The target was a toxin from Alphaproteobacteria, or possibly one domain of it: MKALSFSPRAEADIDGIWDYSAENWGPDQADRYTDEIRDACHALASGGKQGRVTNVRPGYRKCPTGSHVIYFRDRGDWLEIIRVLHTAQDAERHL

The starting design was an antibody Fv, numbered sequentially along each chain: VH: QVQLVQSGAEVKKPGASVKVSCKAFGYRFFLYVIHWVRQAPGQGLEWVGWIDALTGVTNYAQKFQGRVTMTRDTSISTAYMELSRLRSDDTAVYYCARSKNIRSPFDIWGQGTMVTVSS VL: DIQMTQSPSSVSASVGDRVTIACRASESIDDDLNWYQQRPGKAPQLLIYAADELQSGVPSRFSGSGSGTDFTLTINSLQPEDFATYYCQQSYTTTSTFGGGTKLEIK

All structures and binding changes described here were predicted by computer, not measured in the lab.

Trial 1 made heavy-chain F30P, in CDR-H1, which seemed to hurt predicted binding badly. Phe30 had rested against the target's Phe6 and Arg38, whereas the proline variant could not be placed reliably on the target. Proline removes the aromatic surface and constrains the backbone, and either effect might have been responsible. The starting design remained the reference, meaning the best design so far and the basis for the next substitution.

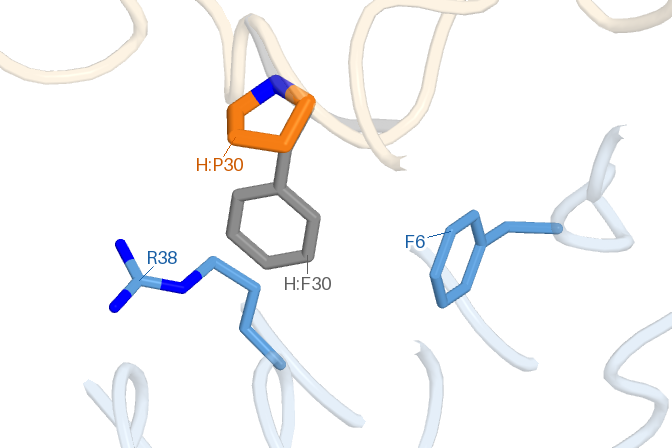
Heavy-chain F30P is laid onto the earlier design's pose, with the old side chain in gray, the new one in orange, and target Phe6 and Arg38 in blue. Dashes in these pictures mark polar contacts in a single prediction; the text goes by what most predictions agree on, which may be fewer bonds.

Trial 2 made heavy-chain I102Y, in CDR-H3, and this variant was expected to bind far less tightly than the reference. Ile102 had touched the target's Asp77 and Trp78, but with tyrosine no trustworthy arrangement of the complex emerged. The long, rigid phenol side chain may have been too large for the space beside this target loop. Isoleucine stayed.

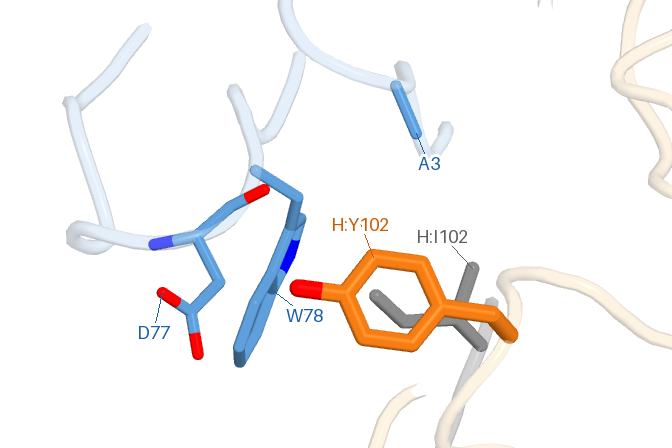
Heavy-chain I102Y is shown with target Ala3, Asp77 and Trp78.

Trial 3 made heavy-chain D52Y, in CDR-H2, and predicted binding went down sharply. Asp52 had lain against target Ala3 and hydrogen-bonded to the backbone of target Leu4. The variant's position on the target was uncertain, but a bulky ring would plausibly struggle to replace a short polar group so close to the target's main chain. The substitution was dropped.

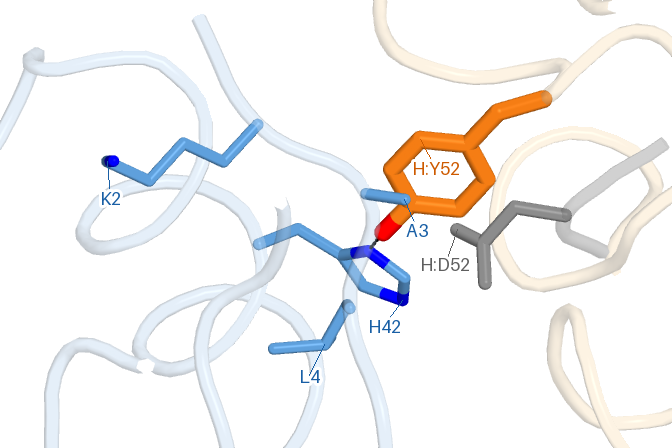
Heavy-chain D52Y is shown with target Lys2, Ala3, Leu4 and His42.

Trial 4 made heavy-chain L54H, also in CDR-H2, which was predicted to leave the antibody much less able to bind. Leu54 had nestled among the target's Leu4, Phe6, Arg38, Cys41 and His42, where a strand meets a helix. Histidine gave no dependable model of the complex, perhaps because a flat, polar ring suited this largely nonpolar recess poorly. Leucine was retained.

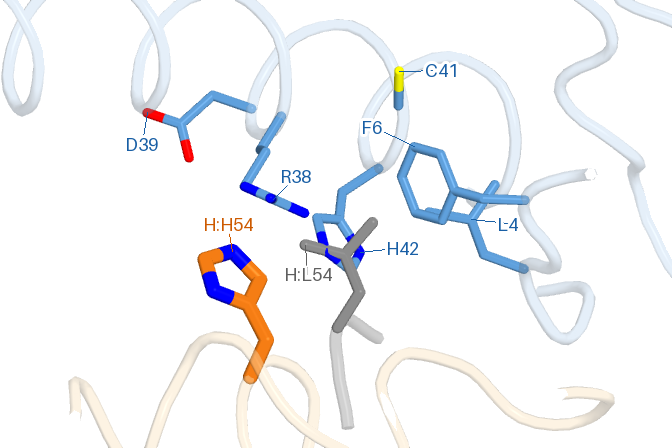
Heavy-chain L54H is shown with target Leu4, Phe6, Arg38, Asp39, Cys41 and His42.

Trial 5 made heavy-chain F30W, which the prediction marked as strongly affinity-enhancing. Trp30 kept the phenylalanine's contacts with target Phe6 and Arg38 and also reached target Ile14, as heavy-chain Arg28 now did too. The larger indole ring probably covered this hydrophobic patch more completely, a reading consistent with proline's poor showing. This variant became the reference.

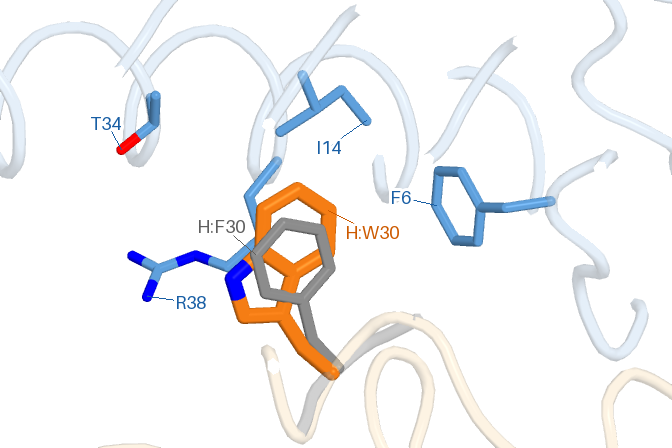
Heavy-chain F30W is shown with target Phe6, Ile14, Thr34 and Arg38.

Trial 6 made heavy-chain I102P, which seemed not to matter for modelled binding. Proline still met target Trp78 but no longer touched Asp77. Elsewhere in the heavy chain, Asn101 gained contact with target Trp78, Thr55 lost contact with target His42, and Arg103 lost its salt bridge to target Asp77. Set beside the tyrosine result, this suggested that position 102 needed compactness more than isoleucine itself. The reference was unchanged.

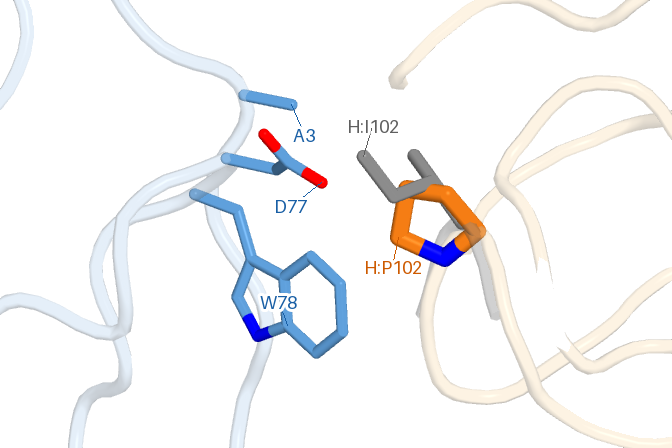
Heavy-chain I102P is shown with target Ala3, Asp77 and Trp78.

Trial 7 made heavy-chain D52L, giving a variant expected to bind much less tightly than the reference. Asp52 had sat against target Ala3, while the leucine variant had no well-defined placement. Leucine is much nearer to aspartate in size than tyrosine is, so the loss of polarity now looked like part of the problem. Aspartate stayed.

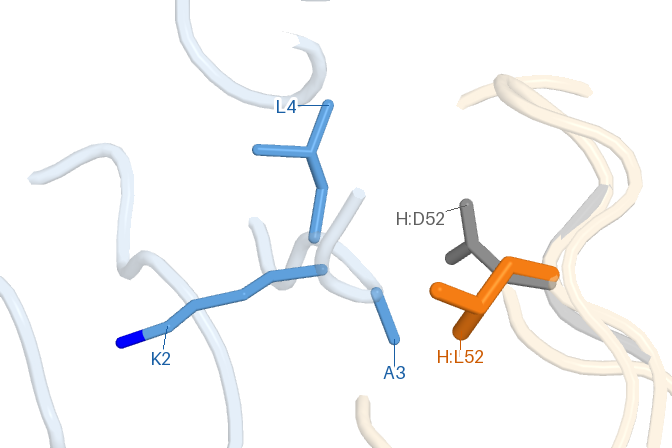
Heavy-chain D52L is laid onto the earlier design's pose, beside target Lys2, Ala3 and Leu4.

Trial 8 made heavy-chain K100R, in CDR-H3, and computed binding went up. Lysine and arginine both hydrogen-bonded to the backbone of target Phe6, touched Pro8 and formed a salt bridge with Glu11, so the contacts alone did not explain the gain. Arginine's broad guanidinium group may have made the same interactions with better geometry. K100R joined F30W in the reference.

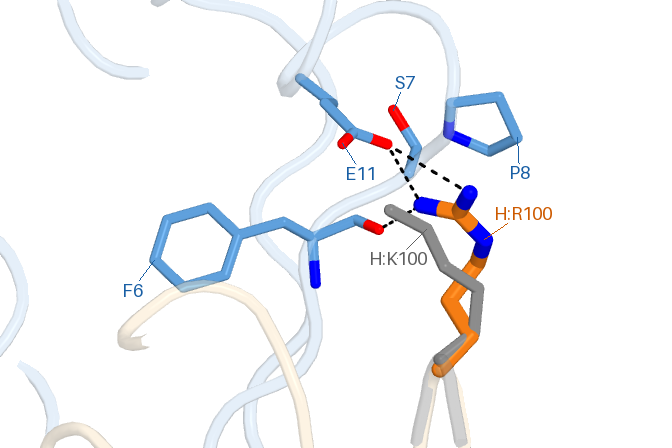
Heavy-chain K100R is shown with target Phe6, Ser7, Pro8 and Glu11.

Trial 9 made heavy-chain D52I, which was predicted to leave the antibody less able to bind. Isoleucine preserved the contact with target Ala3 but lost the hydrogen bond to the Leu4 backbone, which a hydrocarbon side chain cannot make. Heavy-chain Trp50 also parted from target Ala3, heavy-chain Ile102 parted from target Asp77, and heavy-chain Arg100 lost its hydrogen bond to target Phe6. Removing a polar anchor apparently unsettled other parts of the interface, and the substitution was not kept.

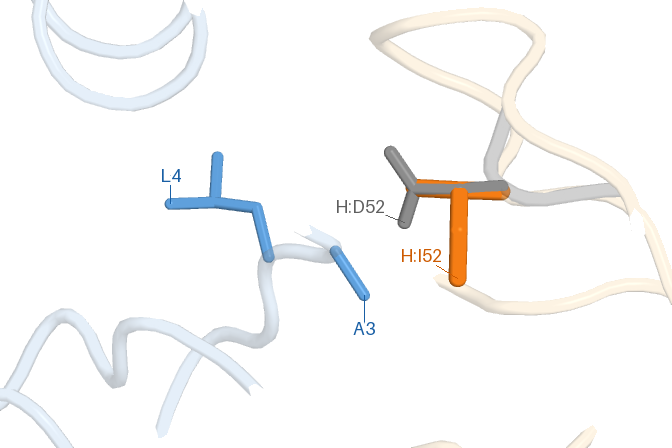
Heavy-chain D52I is shown with target Ala3 and Leu4.

Trial 10 made heavy-chain V33F, in CDR-H1, and its computed effect was affinity-enhancing. Valine had only grazed target Leu4, whereas phenylalanine lay along Ala3, Leu4 and Ser5. The ring probably filled space that the shorter side chain had left empty beside the target's N-terminal strand. That appeared to outweigh the contacts lost between heavy-chain Thr55 and target Leu4 and between heavy-chain Ile102 and target Asp77. V33F was carried into the reference.

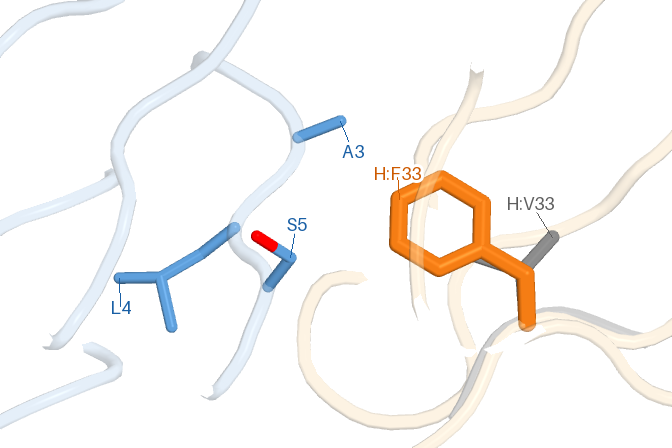
Heavy-chain V33F is shown with target Ala3, Leu4 and Ser5.

Trial 11 made heavy-chain R103H, in CDR-H3, which seemed to make no real difference to predicted binding. Both side chains leaned on target Trp78, although heavy-chain Asn101 lost its own contact with that residue in the variant. Arg103 had no salt bridge to target Asp77 in this reference, which may explain why a mostly uncharged ring could stand in for it. The reference kept arginine.

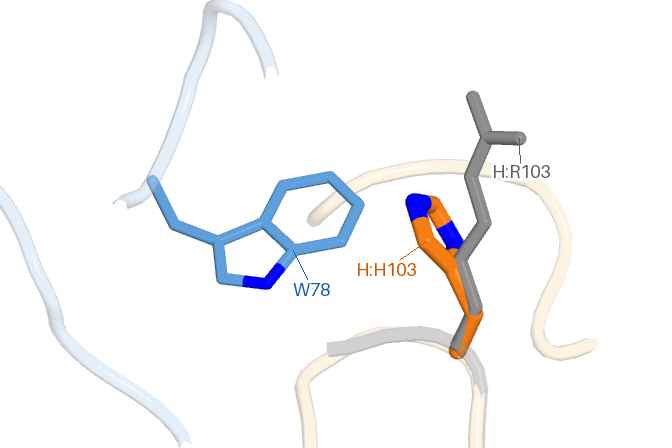
Heavy-chain R103H is shown with target Trp78.

Trial 12 made light-chain T95R, in CDR-L3, and the variant was expected to bind about as well as the reference. Neither threonine nor arginine made lasting contact with the target. The extra length and positive charge presumably found no partner, and the substitution was left out.

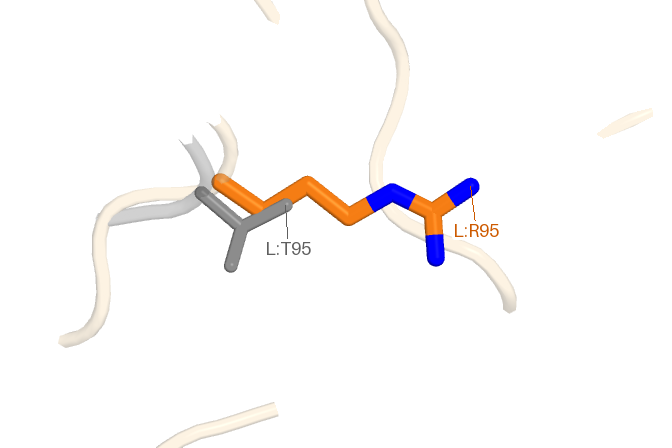
Light-chain T95R is shown with no target residue near enough to be drawn.

Trial 13 made heavy-chain D52N, and predicted binding essentially stayed put. Asparagine retained the contact with target Ala3 and the hydrogen bond to the Leu4 backbone, while also packing against Leu4. Together with the tyrosine, leucine and isoleucine results, this implied that the position needed a small hydrogen-bonding side chain and that the negative charge was dispensable. With no clear gain, Asp52 remained.

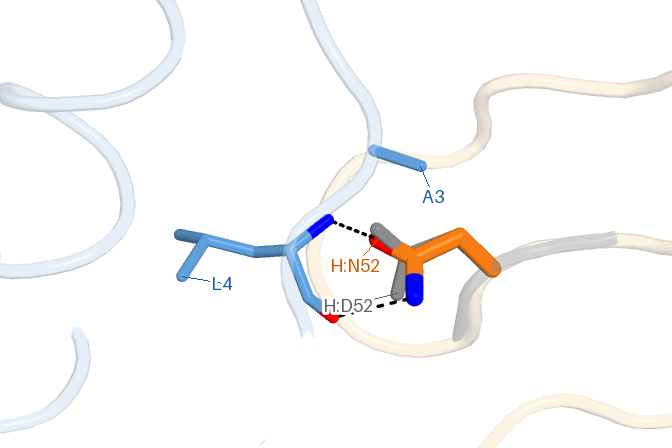
Heavy-chain D52N is shown with target Ala3 and Leu4.

Trial 14 made heavy-chain L31N, in CDR-H1, which was predicted to leave the antibody far less able to bind. Leu31 had pressed against the target's Phe6 and Glu11, and the variant could not be positioned with any certainty. A shorter, polar amide was probably a poor replacement for the hydrocarbon surface facing the target's aromatic ring. The substitution was set aside.

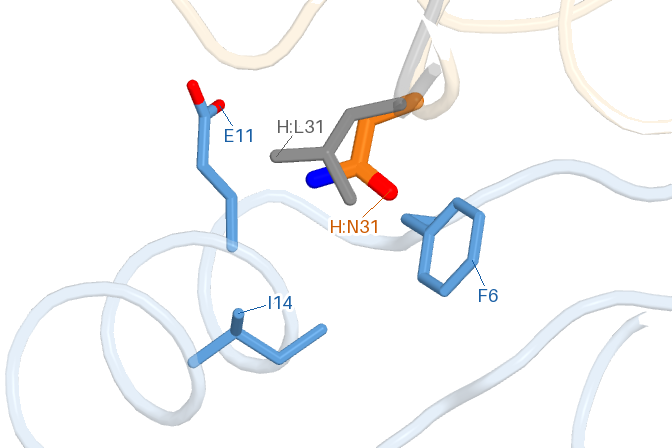
Heavy-chain L31N is laid onto the earlier design's pose, beside target Phe6, Glu11 and Ile14.

Trial 15 made heavy-chain R100V, which the prediction marked as affinity-reducing. Arg100 had touched target Ser7 and Pro8, hydrogen-bonded to the Phe6 backbone and paired its charge with Glu11, whereas valine merely rested against Glu11. Heavy-chain Asn101 gained hydrogen bonds to target Ser5 and Glu80, but it and heavy-chain Arg103 lost contact with target Trp78, and heavy-chain Arg28 left target Ile14. The new bonds apparently could not make up for the loss of a long, positive side chain. Arg100 stayed.

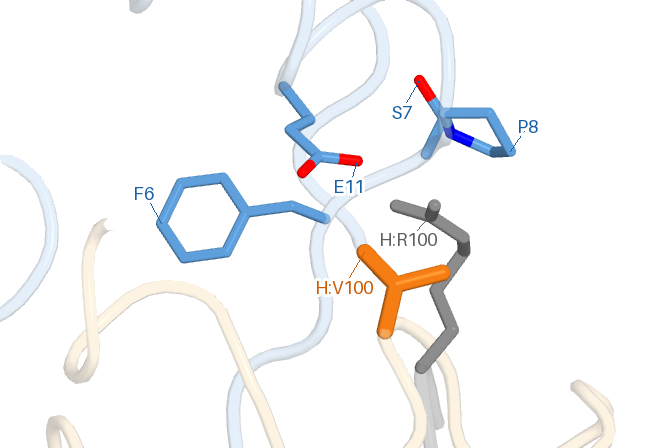
Heavy-chain R100V is shown with target Phe6, Ser7, Pro8 and Glu11.

Trial 16 made heavy-chain T55F, in CDR-H2, which seemed to hurt modelled binding severely. Thr55 had touched target Met1, and no reliable complex was obtained with phenylalanine. There may have been too little room for a ring here, or the loop may have relied on threonine's hydroxyl for its shape. The contacts could not distinguish these explanations, and threonine was retained.

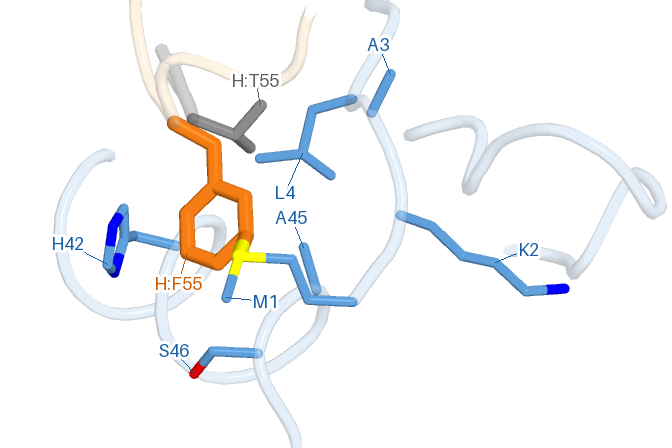
Heavy-chain T55F is shown with target Met1, Lys2, Ala3, Leu4, His42, Ala45 and Ser46.

Trial 17 made heavy-chain L31F, giving a variant expected to bind about as tightly as the reference. Phenylalanine kept leucine's contacts with target Phe6 and Glu11 and added Ile14, but heavy-chain Arg28 lost its contact with that same isoleucine, so the changes may have cancelled. In light of the asparagine result, hydrophobic character seemed to matter more here than exact shape. Leu31 remained in the reference.

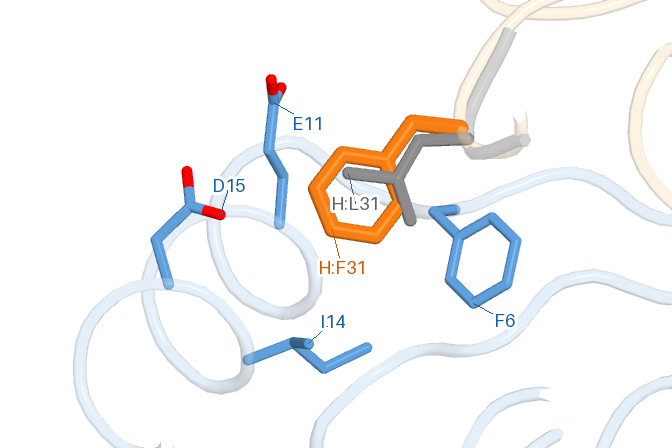
Heavy-chain L31F is shown with target Phe6, Glu11, Ile14 and Asp15.

Trial 18 made heavy-chain R28Q, in CDR-H1, and computed binding went down. Arginine had lain against target Ile14 and formed a salt bridge with Asp15, whereas glutamine only brushed Asp15. Being shorter and neutral, it probably lacked both the reach and the charge to engage this part of the target helix. The substitution was not carried forward.

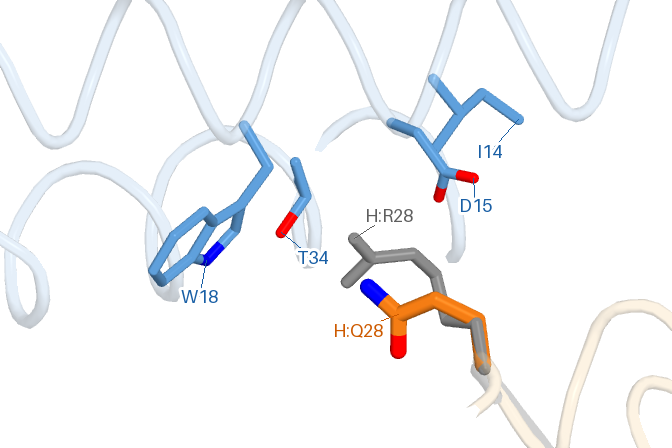
Heavy-chain R28Q is shown with target Ile14, Asp15, Trp18 and Thr34.

The best design overall carried heavy-chain F30W, V33F and K100R. Its interface was modelled with confidence, and it was predicted to bind far better than the starting design. Its sequence was: VH: QVQLVQSGAEVKKPGASVKVSCKAFGYRFWLYFIHWVRQAPGQGLEWVGWIDALTGVTNYAQKFQGRVTMTRDTSISTAYMELSRLRSDDTAVYYCARSRNIRSPFDIWGQGTMVTVSS VL: DIQMTQSPSSVSASVGDRVTIACRASESIDDDLNWYQQRPGKAPQLLIYAADELQSGVPSRFSGSGSGTDFTLTINSLQPEDFATYYCQQSYTTTSTFGGGTKLEIK

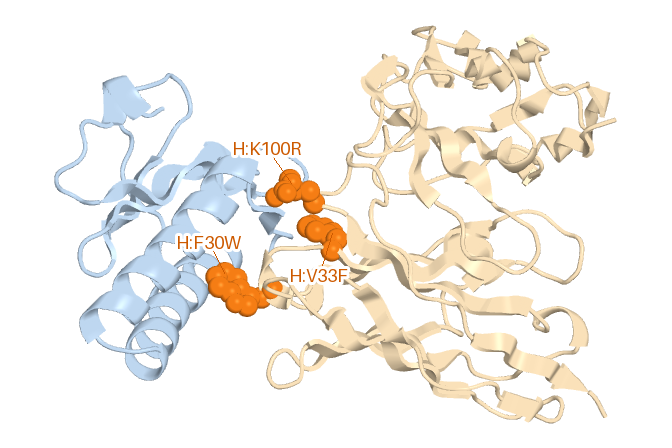
The whole final complex is shown with the target in pale blue, the antibody in pale orange, and the side chains changed by heavy-chain F30W, V33F and K100R as orange spheres.

Taken together, the predictions favored an interface carried by the heavy chain, with hydrophobic side chains covering the target's N-terminal strand and the adjoining helices. Heavy-chain position 30 did best with tryptophan against target Phe6, Ile14 and Arg38, and position 33 with phenylalanine along target Ala3 to Ser5. Heavy-chain position 31 accepted leucine or phenylalanine beside target Phe6, while position 54 favored leucine over histidine in the recess between strand and helix.

Around that core, the predictions favored well-placed polar partners. These were a long, positive side chain, preferably arginine, at heavy-chain position 100 for target Glu11 and the Phe6 backbone, arginine at heavy-chain position 28 for target Asp15, and aspartate or asparagine at heavy-chain position 52 for the backbone of target Leu4. Proline at heavy-chain position 102, histidine at heavy-chain position 103 and arginine at light-chain position 95 were tolerated but brought no clear benefit.

The choices the predictions disfavored, all in the heavy chain, were proline at position 30, polar replacements for the leucines at 31 and 54, hydrophobic or bulky residues at 52, large aromatic rings at 55 and 102, and shorter, neutral residues at 28 and 100.